# Antibody mutations against a polymerase beta nucleotidyltransferase domain-containing protein

Target, from Gammaproteobacteria (residues unprefixed): MDCGLNERVIRQIQQVMAENPEIGKAILYGSRAKGNYRNGSDIDLTLIADNEASLILDSIYQLDEQLDALFLPYSFDLSILSEIDNSNLVQHIQRVGVVFYQKISKNSVEIS

Starting Fv (heavy chain H: and light chain L:, each numbered sequentially): VH: EVQLQQSGPELVKPGASVKMSCKASGYTFTKYGMHWVKQKPGQGLEWIGYIKPKTDKTKYNEKFKGKATLTSDKSSSTAYMELSSLTSEDSAVYYCARLGSSHYWGQGTLVTVSA VL: DIVMTQSPATLSVTPGDRVSLSCRASQSVKNKLHWYRQKSHESPRLLIKYATTLESGIPSRFSGSGSGSDFTLSINSVEPEDVGVYYCQNKRRPVLTFGSGTKLEIK

Folding the sequences together gives this model.
Amino acid sequence: MDCGLNERVIRQIQQVMAENPEIGKAILYGSRAKGNYRNGSDIDLTLIADNEASLILDSIYQLDEQLDALFLPYSFDLSILSEIDNSNLVQHIQRVGVVFYQKISKNSVEIS
Amino acid sequence: EVQLQQSGPELVKPGASVKMSCKASGYTFTKYGMHWVKQKPGQGLEWIGYIKPKTDKTKYNEKFKGKATLTSDKSSSTAYMELSSLTSEDSAVYYCARLGSSHYWGQGTLVTVSA
Amino acid sequence: DIVMTQSPATLSVTPGDRVSLSCRASQSVKNKLHWYRQKSHESPRLLIKYATTLESGIPSRFSGSGSGSDFTLSINSVEPEDVGVYYCQNKRRPVLTFGSGTKLEIK
Repeated sequence: MDCGLNERVIRQIQQVMAENPEIGKAILYGSRAKGNYRNGSDIDLTLIADNEASLILDSIYQLDEQLDALFLPYSFDLSILSEIDNSNLVQHIQRVGVVFYQKISKNSVEIS
Repeated sequence: EVQLQQSGPELVKPGASVKMSCKASGYTFTKYGMHWVKQKPGQGLEWIGYIKPKTDKTKYNEKFKGKATLTSDKSSSTAYMELSSLTSEDSAVYYCARLGSSHYWGQGTLVTVSA
Repeated sequence: DIVMTQSPATLSVTPGDRVSLSCRASQSVKNKLHWYRQKSHESPRLLIKYATTLESGIPSRFSGSGSGSDFTLSINSVEPEDVGVYYCQNKRRPVLTFGSGTKLEIK
């Protein structure tokens, strides 16, 4: 994906998400998804819970701590998609959002 | 049941160095980073820096570069801070802290620099 | 560096009063702002995380509001145990900084 982040940075963020089994998917939106980002632009990510898991506000806070520990020069704006009240924002995410991270299921591997 | 147990008070002379410890228990030490914070008597809190024990990567407040050195030992679940070239300005209580979704603080290590 | 400015420096109150403590950041910290209380001879204790989220075990008389650069800690009915110094702290990279503190006293 072309979001203004190099491949190593993308993999570091994805690896942190993989260490949190309650996260099923992360959707990038905002300027980095639209391609009108600047060097200091936030990384806007909204999360979708894994099957049968749940995401709560503390899940976001723990992820924020783990991303801070990467020492990247970026600020993260984290949310849970199902908790967003602003319907215009949800429609924006549906229109321009791109999958940043998708959990790989053991069951999916066995099917193939 | 997360606990951060810090080493005892230190009385040291100007120009010397001191190394203090922060032993973590009740959680996986390598999963979370450790912050260090200074508090001079009767004054506020000042962030020194951060270490990630899994990788030993550090981030320092610019004011403390060259003054403080952060290390860790995964096998003992212990974080360390060394202060070098001590002056009276270094006399303070020093805290270790895990500042994530929940915040945990050690009890503090008093350092007194006395001629 | 982000400078955190707290006001007032000292607040003297009567039990039962509603009080508000101010914290201003020199740059936006979005919601990455935490509030602590430090009692004499103790480590700081987290009260409010991410500007508005009450920490587990903290009484509901404490609340936080604000975002960006202007934040408020409120105590809707002060109790004698609330005496101490209250600090705001930003957690936005690259520098983690604390405010100068507000000392809360009982008259």

Every structure and binding outcome here comes from prediction, not measurement.

## Step 1: H:L99F/L:Y50N

Problem: H:L99 in CDR-H3 grazes E65, while L:Y50 in CDR-L2 packs against Y61 and hydrogen-bonds to D64. What does H:L99F/L:Y50N do to binding?

Solution: It greatly impairs predicted binding. No reliable pose emerges, and the two mutations' effects cannot be separated.

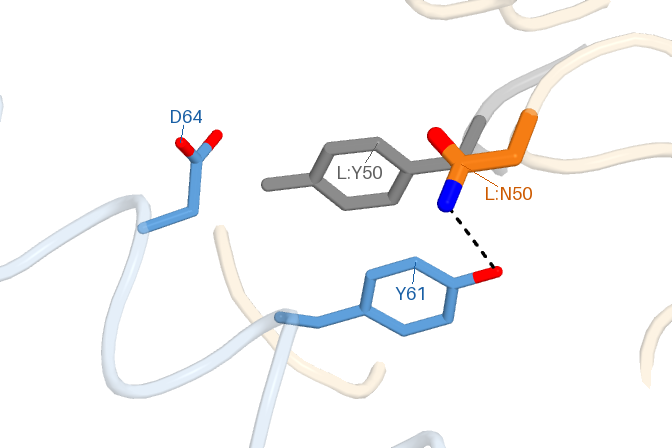
L:Y50N near Y61 and D64, with the old side chain gray, the new one orange and target residues blue. In every panel, a dashed line is a polar contact in that particular model; the text follows the consensus of the predictions, so the two can differ.

## Step 2: L:Y50F

Problem: Phenylalanine keeps the ring that meets Y61 but lacks a hydroxyl. Does L:Y50F render the binder less effective?

Solution: Yes, it is predicted to be less effective. Y61 packing survives, but the D64 hydrogen bond goes, as do the H:Y50–A69 and H:K54–E19 contacts. The hydroxyl probably helps anchor the binder.

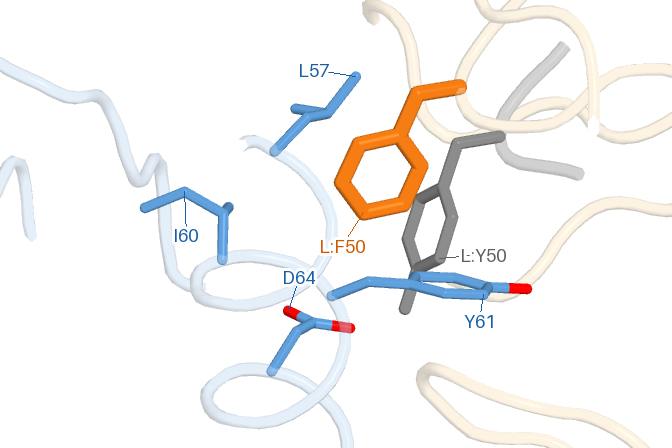
L:Y50F with L57, I60, Y61 and D64.

## Step 3: L:Y50M

Problem: Flexible, nonpolar methionine replaces the tyrosine touching Y61 and D64. What's the verdict on L:Y50M?

Solution: Unfavourable, with much weaker predicted binding. The pose is uncertain, but hydrophobic bulk alone seems insufficient.

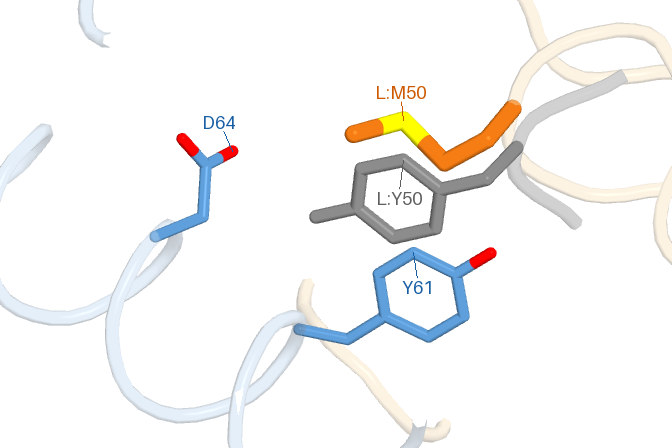
L:Y50M with Y61 and D64.

## Step 4: L:Y50H

Problem: Histidine offers Y61 and D64 a smaller, polar ring. With L:Y50H, would the complex be more or less stable?

Solution: Less stable, by prediction. No dependable pose is available, though histidine may be too short to serve both partners.

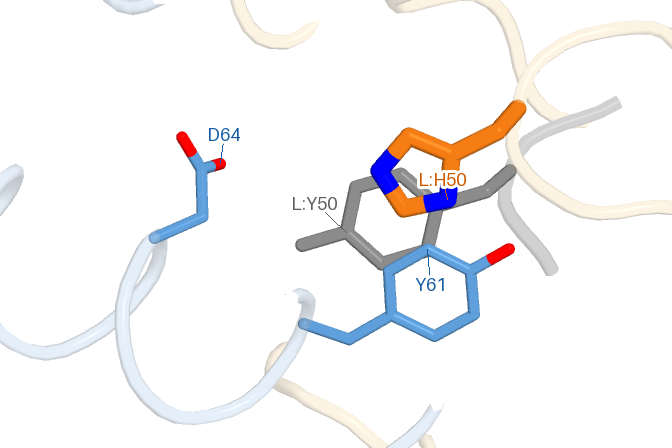
L:Y50H with Y61 and D64.

## Step 5: H:Y32N/H:K52V

Problem: H:Y32 in CDR-H1 hydrogen-bonds to Q62 and rests against E65, while H:K52 in CDR-H2 touches A69. How does H:Y32N/H:K52V affect binding?

Solution: It enhances predicted binding, and this becomes the parent sequence. H:N32 still bonds to Q62, and H:V52 contacts both A69 and F71. H:Y50–E65 and H:S101–Q62 hydrogen bonds appear, while H:S101–Y61 and L:R92–D42 contacts disappear. Valine plausibly suits the nonpolar patch, but neither mutation can be credited alone.

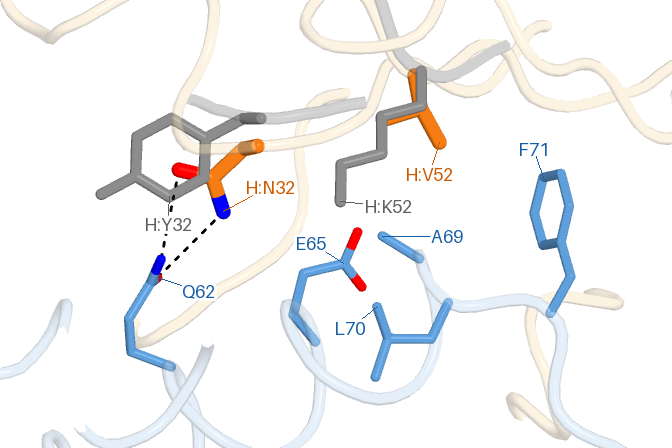
H:K52V and H:Y32N with Q62, E65, A69, L70 and F71.

## Step 6: H:Y50R/L:Y50F

Problem: H:Y50 in CDR-H2 hydrogen-bonds to E65 and lies against A69 and F71. L:Y50 engages Y61 and D64. Does H:Y50R/L:Y50F make the binder less effective?

Solution: Yes, far less effective in the prediction. H:R50 trades the tyrosine's contacts for a D68 salt bridge, and L:F50 loses D64. L:Y50F was already harmful alone, so arginine's share is unclear.

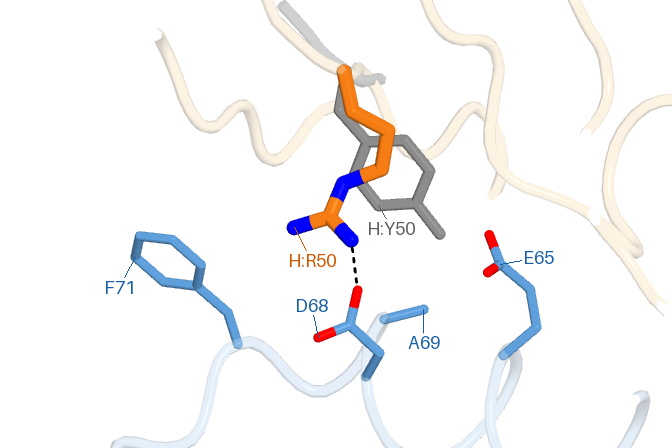
H:Y50R with E65, D68, A69 and F71.

## Step 7: H:T58I

Problem: H:T58 in CDR-H2 only brushes F71. What's the verdict on H:T58I?

Solution: Neutral. Predicted binding is about unchanged, so the parent sequence stays. Isoleucine also just skims F71, probably too peripherally for its hydrophobicity to help.

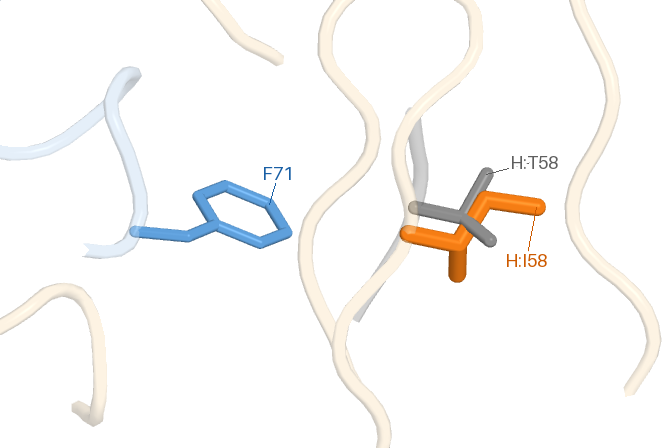
H:T58I with F71.

## Step 8: H:G33S/H:S101T

Problem: H:G33 in CDR-H1 grazes E65. H:S101 in CDR-H3 touches D58 and hydrogen-bonds to Q62 through its backbone. Would H:G33S/H:S101T make the complex more or less stable?

Solution: Less stable, as modelled. H:S33 brushes E65 and A69, and H:T101 keeps both partners. L:R92–D42 returns, but H:Y50–E65, H:K54–E19 and L:K91–D68 break. Extra bulk at either position may shift the binder against the target helix.

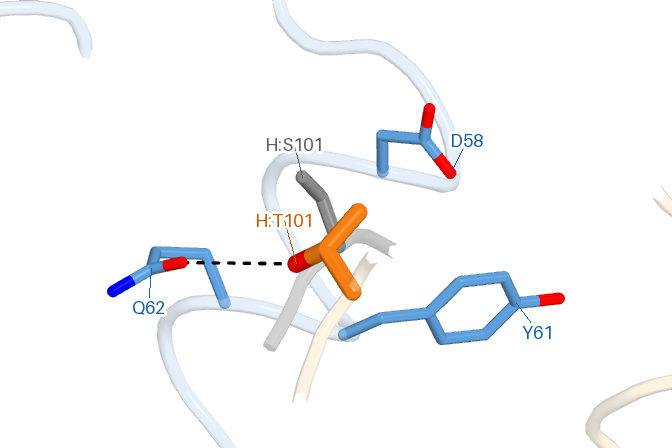
H:S101T with D58, Y61 and Q62.

## Step 9: L:Y50S

Problem: Serine keeps a hydroxyl where tyrosine contacts Y61 and D64, but has no ring. What does L:Y50S do to binding?

Solution: It impairs predicted binding. L:S50 touches and hydrogen-bonds to Y61 but misses D64, which also loses its salt bridge to L:K32. A new H:R98–E65 salt bridge does not compensate. Together, the variants suggest this position needs a ring carrying a hydroxyl out to D64.

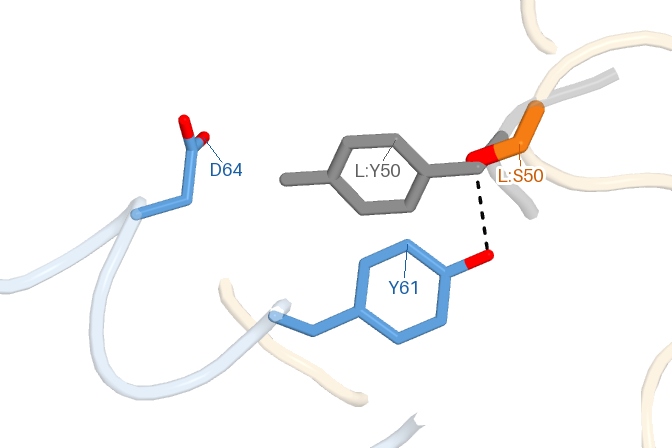
L:Y50S with Y61 and D64.

## Step 10: L:T53W

Problem: L:T53 in CDR-L2 both packs against and hydrogen-bonds to Y61. Does L:T53W render the binder less effective?

Solution: Yes, weaker binding is expected. Tryptophan contacts L57 instead, giving up both Y61 interactions. A small hydroxyl-bearing residue apparently fits better.

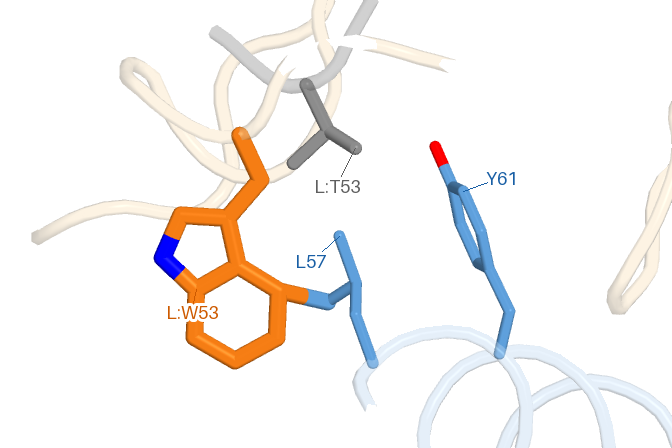
L:T53W with L57 and Y61.

## Step 11: H:G100Y/L:R93H

Problem: H:G100 in CDR-H3 grazes Y61, Q62 and E65. L:R93 in CDR-L3 hydrogen-bonds to the L72 and P73 backbone and lies along P73 and Y74. What's the verdict on H:G100Y/L:R93H?

Solution: Strongly unfavourable, with much weaker predicted binding. H:Y100 presses on Q62, E65 and Q66, while L:H93 shifts to D68, A69 and F71. H:Y50–E65, H:V52–A69 and H:K54–E19 are lost. Crowding at the helix, loss of arginine's reach, or both could be responsible.

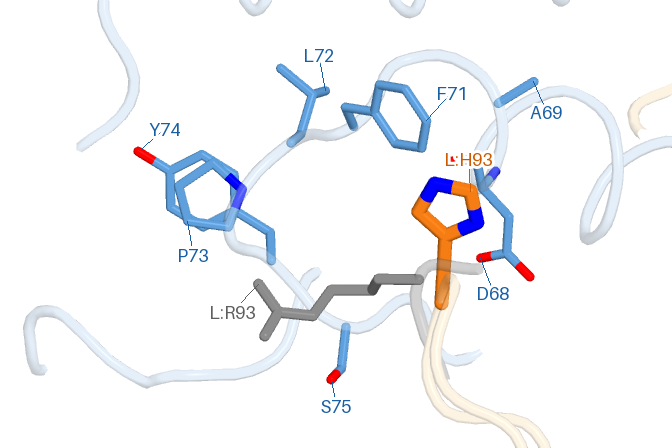
L:R93H with D68, A69, F71, L72, P73, Y74 and S75.

## Step 12: H:V52L

Problem: H:V52 sits against A69 and F71. With H:V52L, would the complex be more or less stable?

Solution: It is computed to be less stable. Leucine retains A69 but loses F71. Both side chains are nonpolar, so valine's compact shape probably matters.

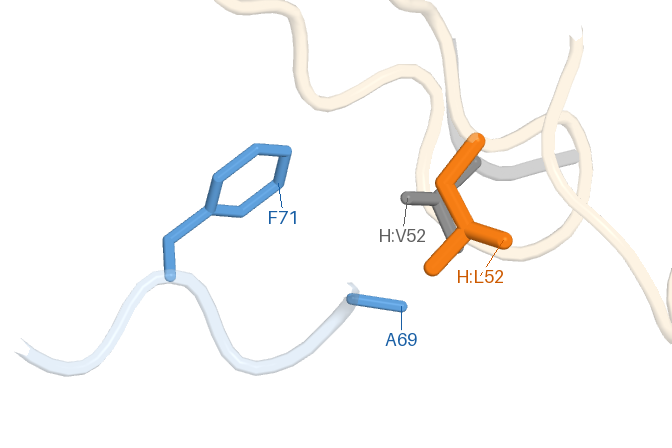
H:V52L with A69 and F71.

## Step 13: L:P94A

Problem: L:P94 in CDR-L3 rests on F71. How does L:P94A affect binding?

Solution: It enhances predicted binding and joins the parent sequence. Alanine only brushes D68 and F71, so contacts do not explain the gain. Removing proline may relax the loop, and it frees a backbone NH.

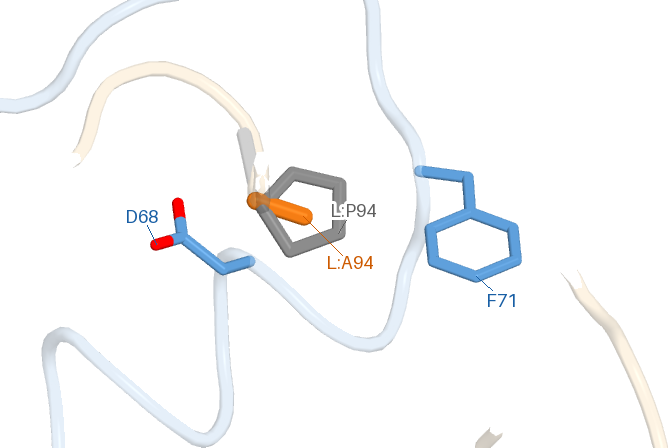
L:P94A with D68 and F71.

## Step 14: H:L99M

Problem: H:L99 makes only glancing contact with E65. Does H:L99M render the binder less effective?

Solution: No, it is predicted to be more effective, and the mutation is kept. Methionine likewise just grazes E65, but L:Y50–D64 and L:T53–Y61 packing and the H:S101–Q62 backbone hydrogen bond return, while an L:K91–D64 salt bridge goes. An unbranched side chain may let its neighbours settle better.

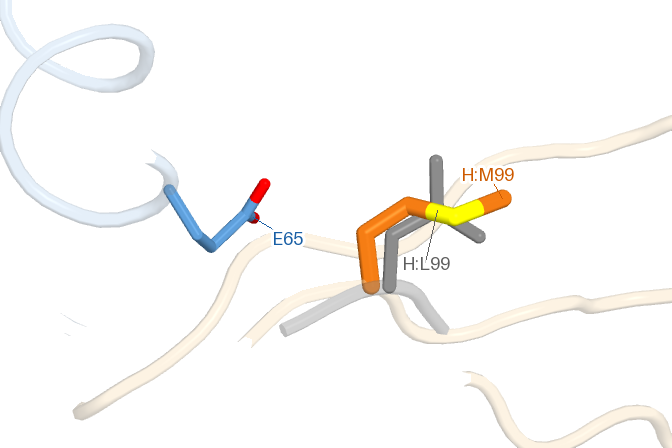
H:L99M with E65.

## Step 15: L:A94V

Problem: In the current parent sequence, L:A94 hydrogen-bonds to D68 through its backbone. What's the verdict on L:A94V?

Solution: Neutral, with similar predicted binding, so alanine stays. Valine packs against D68 instead, apparently an even exchange. Avoiding proline may matter more than the choice between these two.

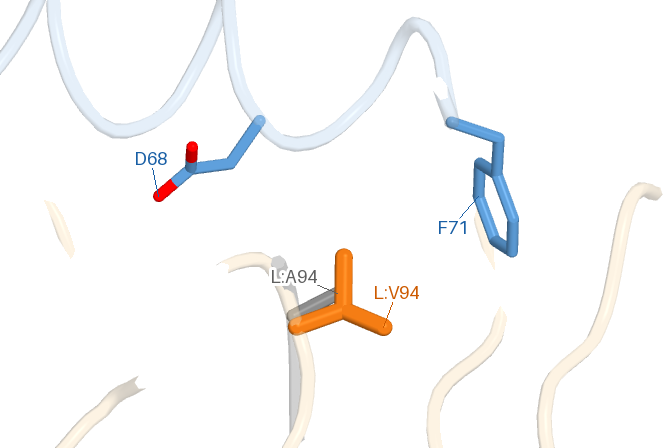
L:A94V with D68 and F71.

## Step 16: H:K57R

Problem: H:K57 in CDR-H2 lies against F71. Would H:K57R make the complex more or less stable?

Solution: About equally stable in the prediction, and lysine stays. Arginine keeps F71 and adds a hydrogen bond to the L70 backbone, perhaps too exposed to contribute much.

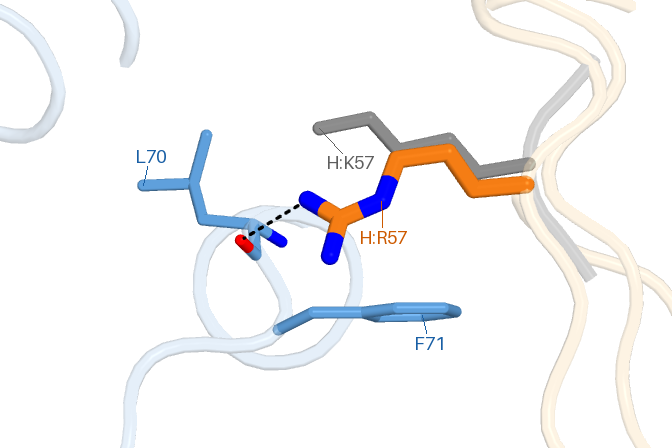
H:K57R with L70 and F71.

## Step 17: L:K30L

Problem: L:K30 in CDR-L1 forms a salt bridge with D42. What does L:K30L do to binding?

Solution: It leaves predicted binding essentially unchanged and is not kept. Leucine contacts D77, and L:K32 gains packing on D64. The salt bridge seems either minor or offset by these contacts.

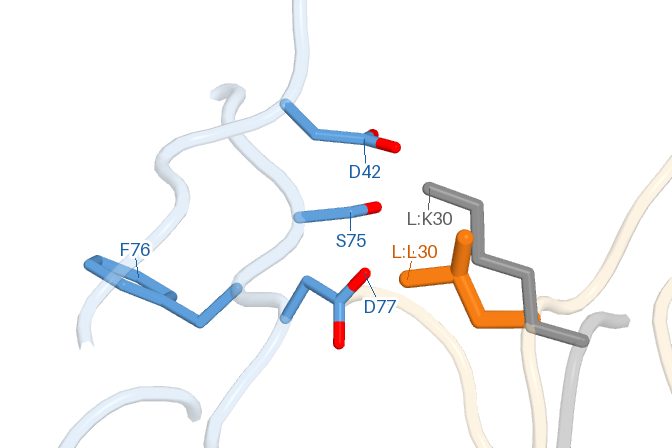
L:K30L with D42, S75, F76 and D77.

## What the target wants

The best design carries H:Y32N/H:K52V/H:L99M/L:P94A and is predicted to bind far better than the start.

Its sequence: VH: EVQLQQSGPELVKPGASVKMSCKASGYTFTKNGMHWVKQKPGQGLEWIGYIVPKTDKTKYNEKFKGKATLTSDKSSSTAYMELSSLTSEDSAVYYCARMGSSHYWGQGTLVTVSA VL: DIVMTQSPATLSVTPGDRVSLSCRASQSVKNKLHWYRQKSHESPRLLIKYATTLESGIPSRFSGSGSGSDFTLSINSVEPEDVGVYYCQNKRRAVLTFGSGTKLEIK

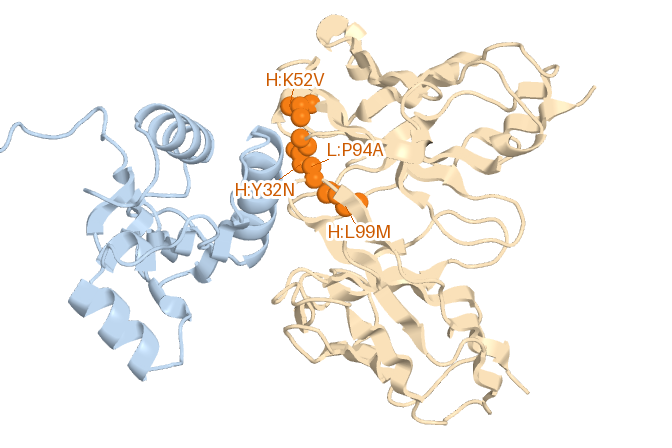
The final complex, with the target pale blue, the binder pale orange and side chains differing from the start as orange spheres.

The predictions favour a binder that follows the acidic helix from D58 to A69 and covers F71 in the next loop. Tyrosine at L:50, spanning Y61 and D64, is the clearest preference, supported by a small hydroxyl-bearing residue at L:53. The A69/F71 patch suits compact valine at H:52, beside H:Y50, which bonds to E65. Flexible methionine is favoured at H:99, and alanine or valine at L:94.

In the final model, H:N32 and H:S101 hydrogen-bond to Q62, and L:R93 lies along P73 and Y74. Lysines pair with acids: L:K49 with D58, L:K32 with D64, L:K91 with E65 and D68, and H:K54 with E19. None of these contacts was tested by a single mutation at its position. H:57, H:58 and L:30 tolerate the substitutions tried.

The predictions argue against replacing L:Y50, and against tryptophan at L:53, leucine at H:52 and proline at L:94. Enlarging H:G33, H:G100 or H:S101, or replacing H:Y50 or L:R93, also looks risky, though that evidence comes only from paired mutations.